Side-chain substitutions in a minibinder against a Myxococcus cupin

The target was a cupin domain-containing protein from Myxococcus.

Target sequence: MEPKKITVRRWSELSSAPLSEERVRALRPRQWNYRVSLNKHEPGTTFDGLMSAGECFVLTGSFRIAFGEKVVKLVAGDVAALPQGSYRVVVPQEAGVVYLLAWDLAKLLAKLK

Starting minibinder: SIEEFEAPYGITVVIAEDVSAEEFERLKEEQERRARALGKRLVLPYHPKDHEKRYDAIFAIPPPPPQ

Modelled complex:
Amino acid sequence: MEPKKITVRRWSELSSAPLSEERVRALRPRQWNYRVSLNKHEPGTTFDGLMSAGECFVLTGSFRIAFGEKVVKLVAGDVAALPQGSYRVVVPQEAGVVYLLAWDLAKLLAKLK
Amino acid sequence: SIEEFEAPYGITVVIAEDVSAEEFERLKEEQERRARALGKRLVLPYHPKDHEKRYDAIFAIPPPPPQ
């Protein structure tokens, strides 16, 4: 089985407009299935979770995210394509992080019968 | 925050963001009762848990499976 792939780009390469929560939420207007969650974590936060595939838009701060042994550090202005799967988040002791996760609710619901 | 809507294929969806453990349990119980009253099942397709004692959750009530 191939390792999960995390692709990181800079928002500035994708848009001339500043990165903001408002702009991310407006990327797909009026689509019921386009979901964006705001995530804010205090300095030194560590937790595990299970995520749907989607995109992470880092607004402020930085953090590390691991899928198995693959670890990536994300910083403000980064846009990361994240795989579906189990993960761990580690936030630096020095400062917290704020990021948005954008994902497709329809894909999640399509697994239901 | 709490949002409810009807998704395609007859799936009722409730999305809870940044709710307390108490509110999460209350919502889960409500949605379980709702699904049971309709002869349907409750599914939680995604249940991330924040170590800061705050919860994000999705409650879905899909239609009954085909016979």
């Amino acid at each position: 089985m191939e390792p999960k792939k995390i692709t990181v780009r800079r928002w500035s390469e994708l848009s001339s407009a500043p990165l903001s929560e408002e702009r991310v939420r407006a990327l797909r207007p009026r689509q019921w299935n386009y979901r964006v969650s705001l995530n804010k974590h205090e300095p030194g936060t560590t937790f595990d979770g299970l995520m749907s595939a989607g995109e992470c838009f880092v607004l402020t701060g930085s953090f590390r995210i691991a899928f198995g042994e693959k670890v990536v550090k994300l910083v403000a202005g980064d846009v990361a394509a994240l795989p579906q799967g189990s993960y761990r988040v580690v936030v630096p002791q020095e400062a917290g992080v704020v990021y948005l996760l954008a994902w497709d609710l329809a894909k999640l619901l399509a697994k239901l019968k | 925050s709490i949002e409810e809507f009807e998704a395609p294929y007859g799936i009722t969806v409730v999305i809870a963001e940044d709710v307390s453990a108490e509110e999460f349990e209350r919502l889960k119980e409500e949605q379980e009762r709702r699904a049971r009253a309709l002869g349907k099942r409750l599914v939680l397709p995604y249940h991330p848990k924040d170590h800061e004692k705050r919860y994000d959750a999705i409650f879905a009530i899909p239609p009954p499976p085909p016979q």

Every structure and every verdict on binding here came from computation, not experiment.

1. The first candidate changed P to S at position 45, in binder strand 3, and A to V at position 60, in strand 4. P45 had rested on target L108, while A60 grazed target L109 and L112. By the model, this candidate was far more likely to bind than the starting design, and it became the parent. The binder shifted: V60 settled against both leucines, S45 lay lightly beside target L50, M51 and S52, and binder Y46 formed a backbone hydrogen bond with target L50. Valine adds nonpolar bulk and losing proline may have freed the strand, but neither substitution was tested alone.

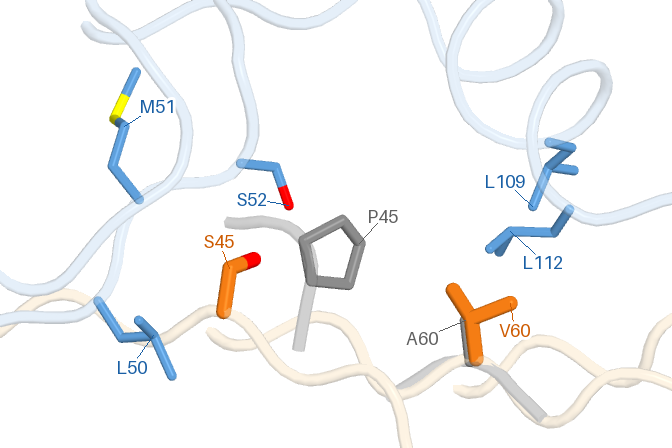
P to S at position 45 and A to V at position 60, with the old binder laid onto the new pose: old side chains gray, new ones orange, and target L50, M51, S52, L109 and L112 blue. Each close-up shows one of several predicted models, with close polar atoms joined by dashes; the text goes by what most predictions agree on, which may be fewer bonds.

2. Next came E to K at position 32, a helix site without steady target contact, and L to I at position 44, where strand 3 met target L50. Predicted binding became far less likely, and no reliable pose emerged. Either the charge reversal or isoleucine's branching near the backbone could have been responsible.

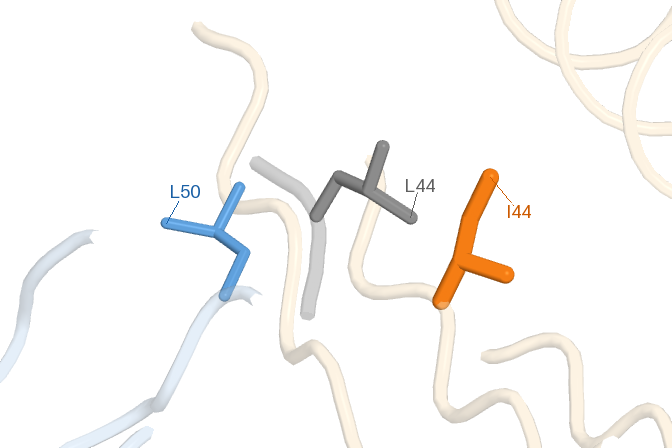
L to I at position 44, overlaid on the parent's pose beside target L50.

3. K to V at position 28 replaced another helix residue with no lasting target contact. The model judged this candidate much less likely to bind and could not place it confidently. Contacts did not explain this, though valine's poor fit to helices may have unsettled the fold.

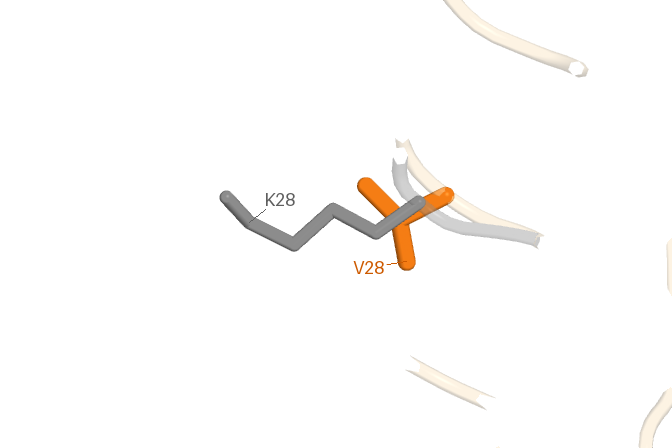
K to V at position 28, overlaid on the parent's pose, with no target residue near enough to draw.

4. In strand 3, Y to R at position 46 removed a ring lying against target G49 and L50. The computed likelihood of binding fell sharply. Arginine kept the packing and backbone bond with L50 but left G49, and binder K49 lost its backbone bond to target K40. A charged side chain probably suited this nonpolar patch poorly.

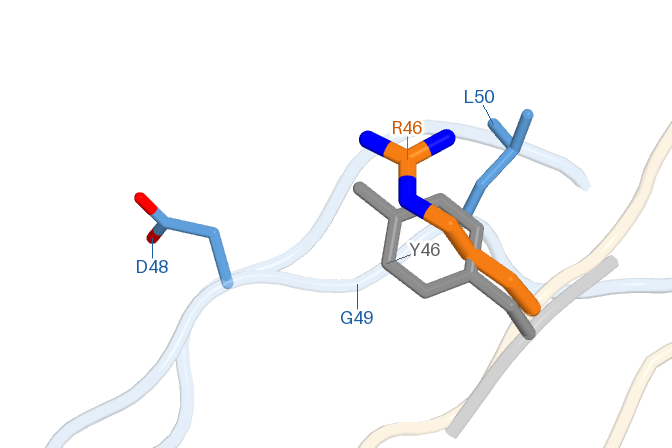
Y to R at position 46, with target D48, G49 and L50.

5. This candidate combined Y to P at position 9 with S to M at position 45. Binder Y9, in a loop, had leaned on target A110 and K113, while S45 brushed target L50, M51 and S52. Binding was far less likely by the model, which found no dependable pose. Proline may have distorted the loop, or methionine crowded the interface.

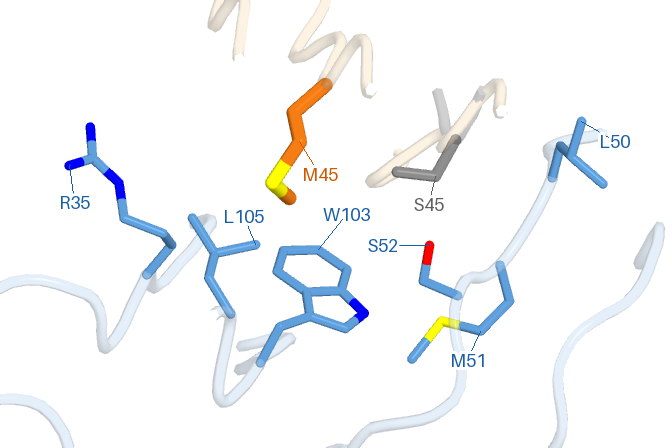
S to M at position 45, overlaid on the parent's pose near target L50, M51, S52 and W103.

6. D to Y at position 50 altered a loop residue that only skimmed target K40 and H41. The model rated the candidate less likely to bind than the parent. Tyrosine lay against K40, but binder K49 lost its backbone bond to that residue, suggesting that the ring displaced the loop.

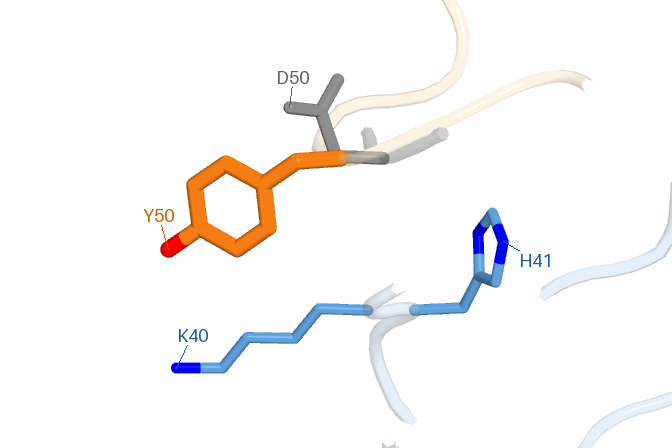
D to Y at position 50, with target K40 and H41.

7. H to M at position 47 replaced a strand 3 residue that nestled among target M51, Y87, L101 and W103 and hydrogen-bonded to Y87. Binding became much less likely in the prediction. Methionine retained only L101 and W103. The pocket seemed to need histidine's combination of a compact ring and polar atoms.

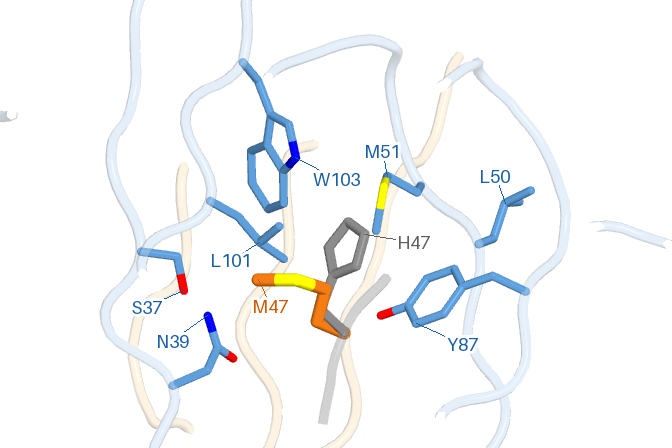
H to M at position 47, with target M51, Y87, L101 and W103.

8. I to R at position 15 accompanied H to W at position 47. Binder I15, in strand 2, had touched target R35, and H47 had occupied the pocket by target Y87. By the model, this candidate was far less likely to bind, and its placement was uncertain. Repulsion between arginines and an oversized ring in the pocket were both plausible causes.

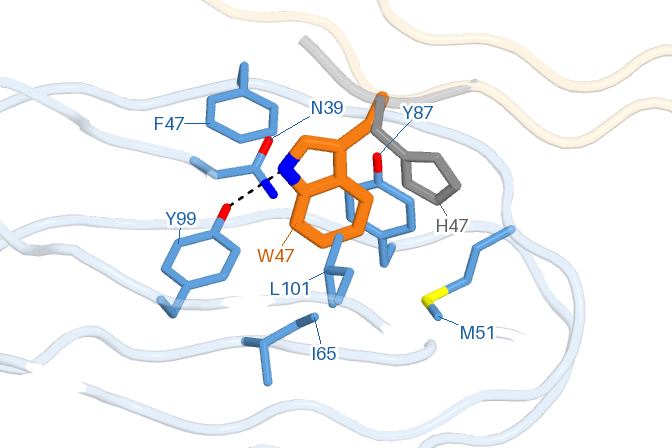
H to W at position 47, with target F47, M51, Y87, Y99 and L101.

9. Y to V at position 9 and Y to L at position 46 removed the rings contacting target A110 and K113, and G49 and L50, respectively. The modelled chance of binding dropped steeply. No trustworthy pose remained, so the loss of broad aromatic packing at either site was only a possible explanation.

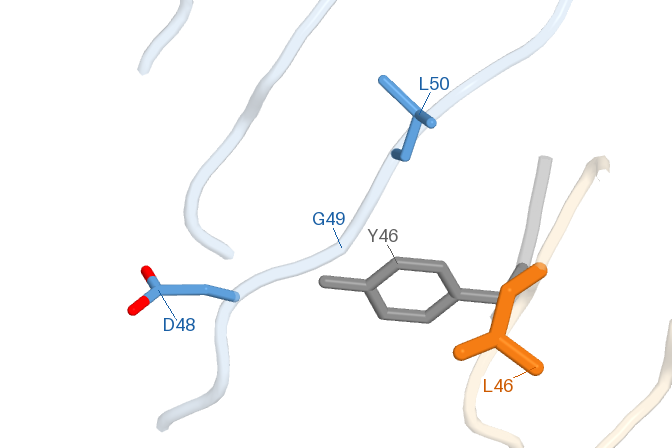
Y to L at position 46, with target D48, G49 and L50.

10. P to W at position 48 came with D to T at position 50. Binder P48, in strand 3, had rested on target F47 and D48, its backbone bonding to target H41; D50 had grazed target K40 and H41. The candidate was predicted to be far less likely to bind. Tryptophan instead contacted target S37 and W103, T50 bonded to the backbone of K40, and binder K49 lost its bonds to target L38 and K40. The segment had apparently rearranged, perhaps to accommodate the large ring.

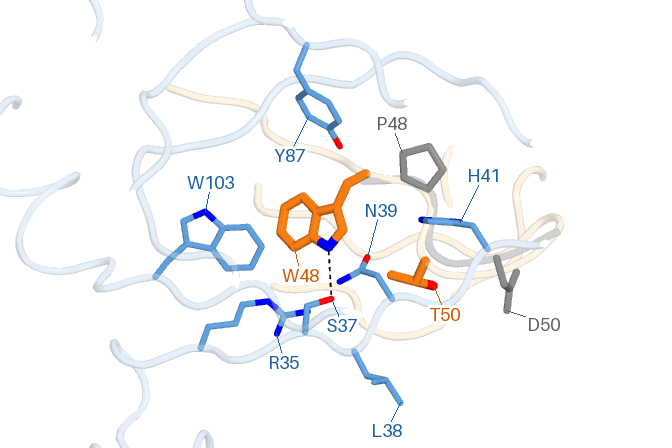
P to W at position 48 and D to T at position 50, with target S37, L38, H41 and W103.

11. S to N at position 45 and H to F at position 47 changed the light contact near target S52 and the pocket residue bonded to target Y87. The model made binding much less likely. Asparagine hydrogen-bonded to S52, and phenylalanine kept target M51, L101 and W103 but lost Y87. That echoed methionine at position 47 and suggested that the polar contact mattered, although asparagine may have shared the blame.

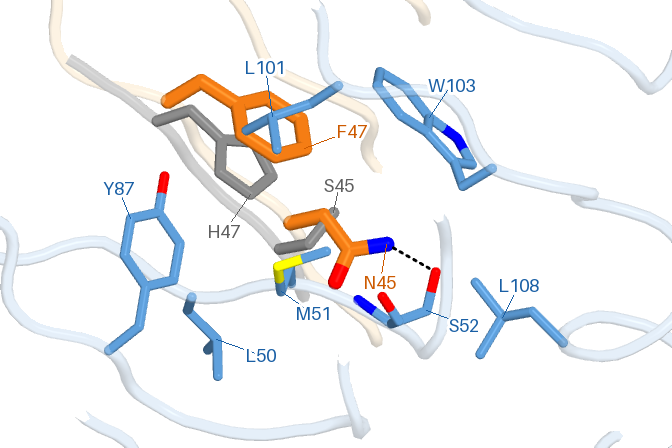
S to N at position 45 and H to F at position 47, with target M51, S52, Y87, L101 and W103.

12. Y to H at position 9 and Y to M at position 46 revisited the tyrosines lying on target A110 and K113, and on G49 and L50. Binding was computed to be far less likely. H9 made no steady contact, whereas M46 preserved the packing and backbone bond. This hinted that the loop contact mattered, though the substitutions were not separated.

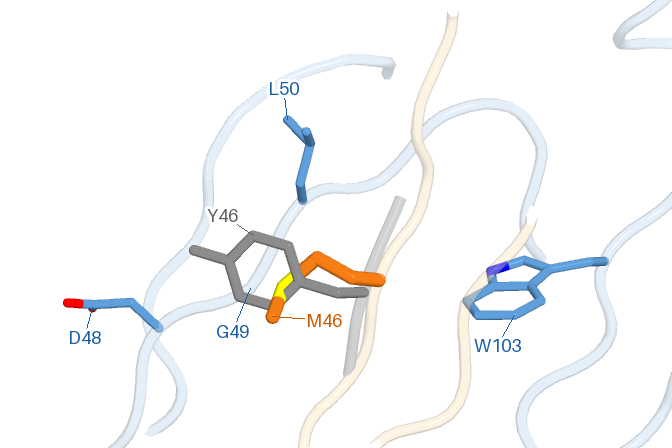
Y to M at position 46, with target D48, G49, L50 and W103.

13. P to A at position 62 changed a strand 4 residue that scarcely reached target L112. This candidate was more likely to bind, by the model, and became the new parent. Alanine sat against L112, binder V13 and I15 gained target W32, and I15 also reached target L105. Some contacts disappeared, including the bond from binder P48 to target H41. Removing proline's constraint may have let the sheet settle onto the nonpolar surface.

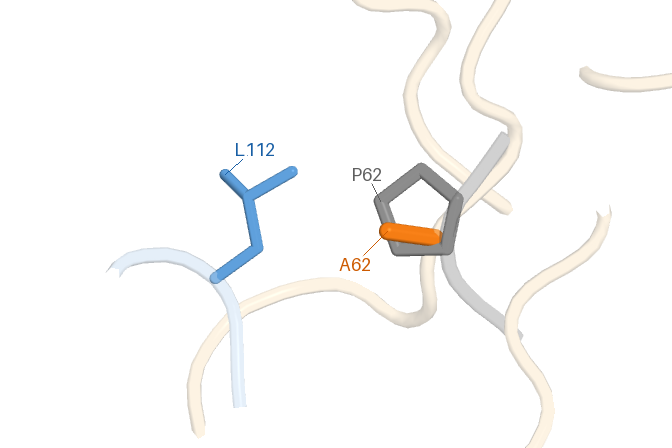
P to A at position 62, with target L112.

14. I to T at position 11, in strand 2, was paired with D to N at position 56, in strand 4. I11 had brushed target L109 and L112, and D56 had hydrogen-bonded to target S37. Predicted binding was far less likely than for the new parent. T11 still grazed L109 and N56 kept the bond, but binder I15 left target W32. Either reduced nonpolar character or the missing charge could have mattered.

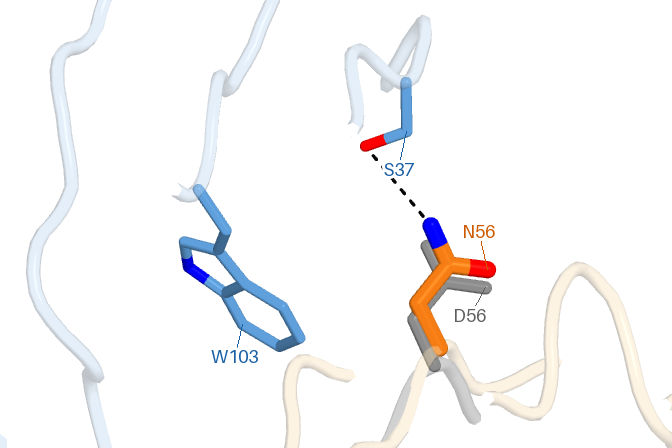
D to N at position 56, with target S37 and W103.

15. F to M at position 5 replaced a strand 1 ring resting on target W32, while D to P at position 56 removed the partner of target S37. The model found binding much less likely and gave no convincing pose. Aromatic packing may have been missed, or proline may have disrupted strand 4.

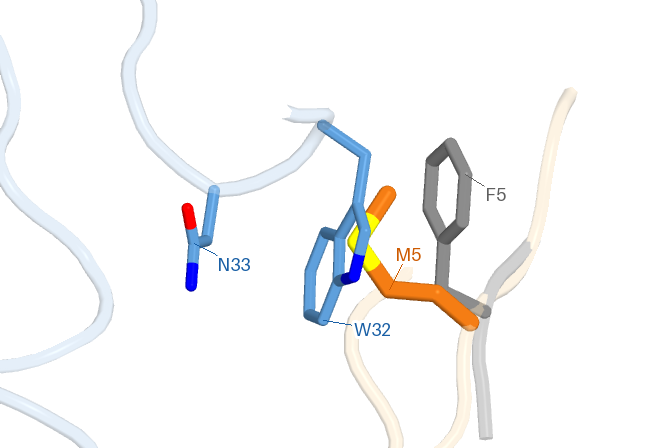
F to M at position 5, overlaid on the parent's pose beside target W32 and N33.

16. Strand 3 received R to W at position 41 and L to F at position 44. R41 had hydrogen-bonded to the backbone of target L112, and L44 had lain against target L50. By the model, the pair made binding far less likely. F44 kept its contact, but W41 only skimmed L112, and binder Y9 and V13 lost their packing. Losing arginine's bond may have loosened that side, though phenylalanine's bulk could also have contributed.

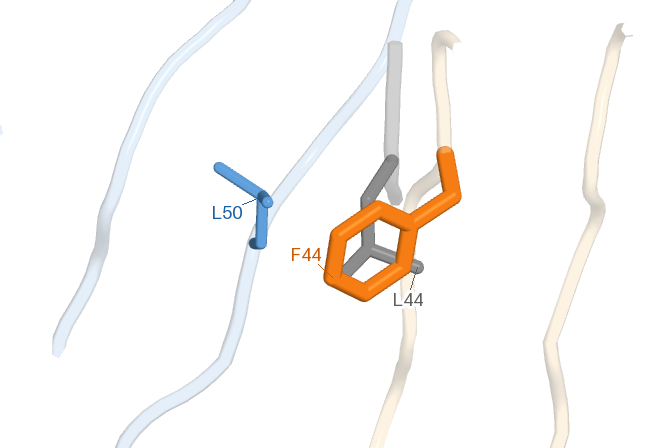
L to F at position 44, with target L50.

17. V to I at position 43 enlarged a strand 3 residue resting on target L112. The model rated it about equally likely to bind, so the parent was retained. Isoleucine kept L112, while binder R41 lost its bond there and V60 its packing. The extra carbon seemed tolerated but brought no net benefit.

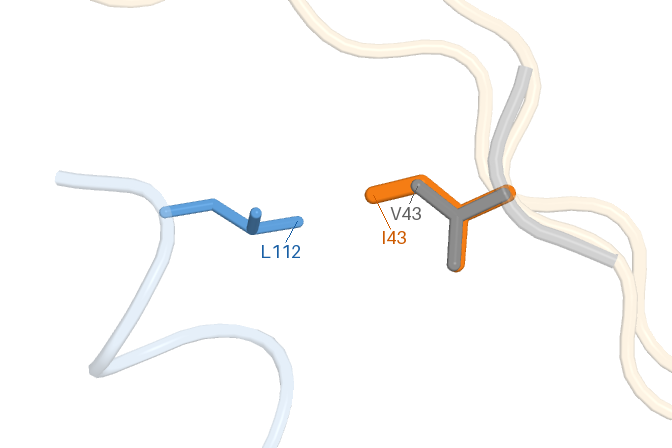
V to I at position 43, with target L112.

18. D to L at position 56 exchanged the hydrogen-bond partner of target S37 for a nonpolar residue. Binding became far less likely in the model. Leucine turned to target W103, and binder V13 and I15 lost target W32. Since the asparagine candidate had kept the bond and still fared poorly, aspartate's charge may have mattered too, though that candidate carried a second substitution.

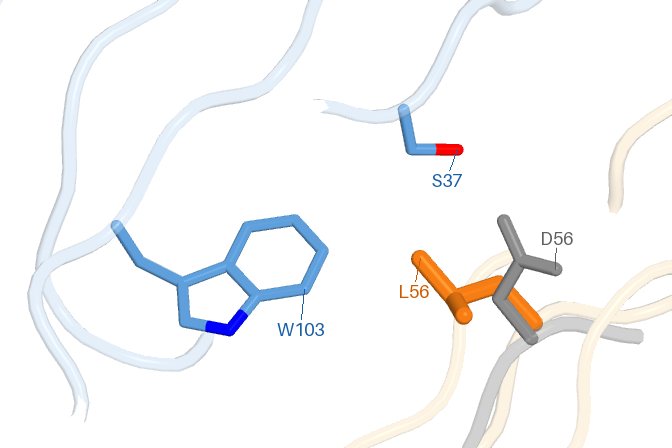
D to L at position 56, with target S37 and W103.

The best design was candidate 13, predicted to be far more likely to bind than the start. It carried P to S at position 45, A to V at position 60 and P to A at position 62.

Final sequence: SIEEFEAPYGITVVIAEDVSAEEFERLKEEQERRARALGKRLVLSYHPKDHEKRYDAIFVIAPPPPQ

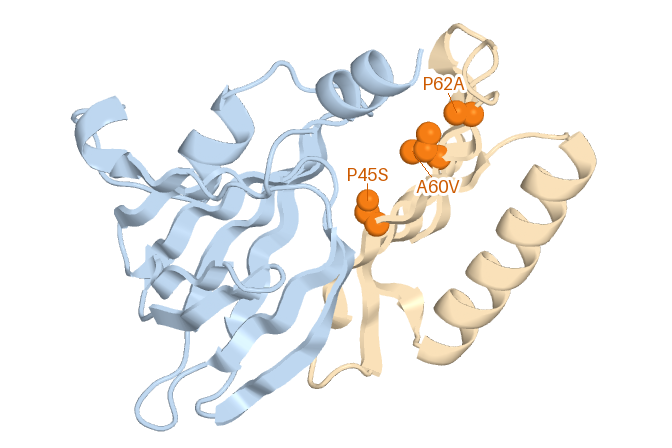
The final complex, with the target pale blue, the binder pale orange and the substituted side chains at positions 45, 60 and 62 as orange spheres.

The predictions favored a binder whose strand 3 paired with the backbone of target L50, with Y46 covering target G49 and L50. At position 47 they preferred histidine, which in the final complex hydrogen-bonded to target Y87 and Y99 within a largely aromatic pocket. Small polar residues lay nearby, binder S45 bonding to target S52 and binder D56 to target S37.

Around this core, the favored design placed nonpolar F5, V13 and I15 on target W32, I58 on target W103 and L105, and compact V43, V60 and A62 on target L112. Binder E3 and E17 formed salt bridges with target R35, while Y9 and R41 held the end of the target chain. Many of these positions were varied only in pairs or not at all, so their preferences remained tentative. The clearest things to avoid, by the model, were arginine at position 46, methionine at 47, tyrosine at 50, leucine at 56 and, even away from the interface, valine at helix position 28.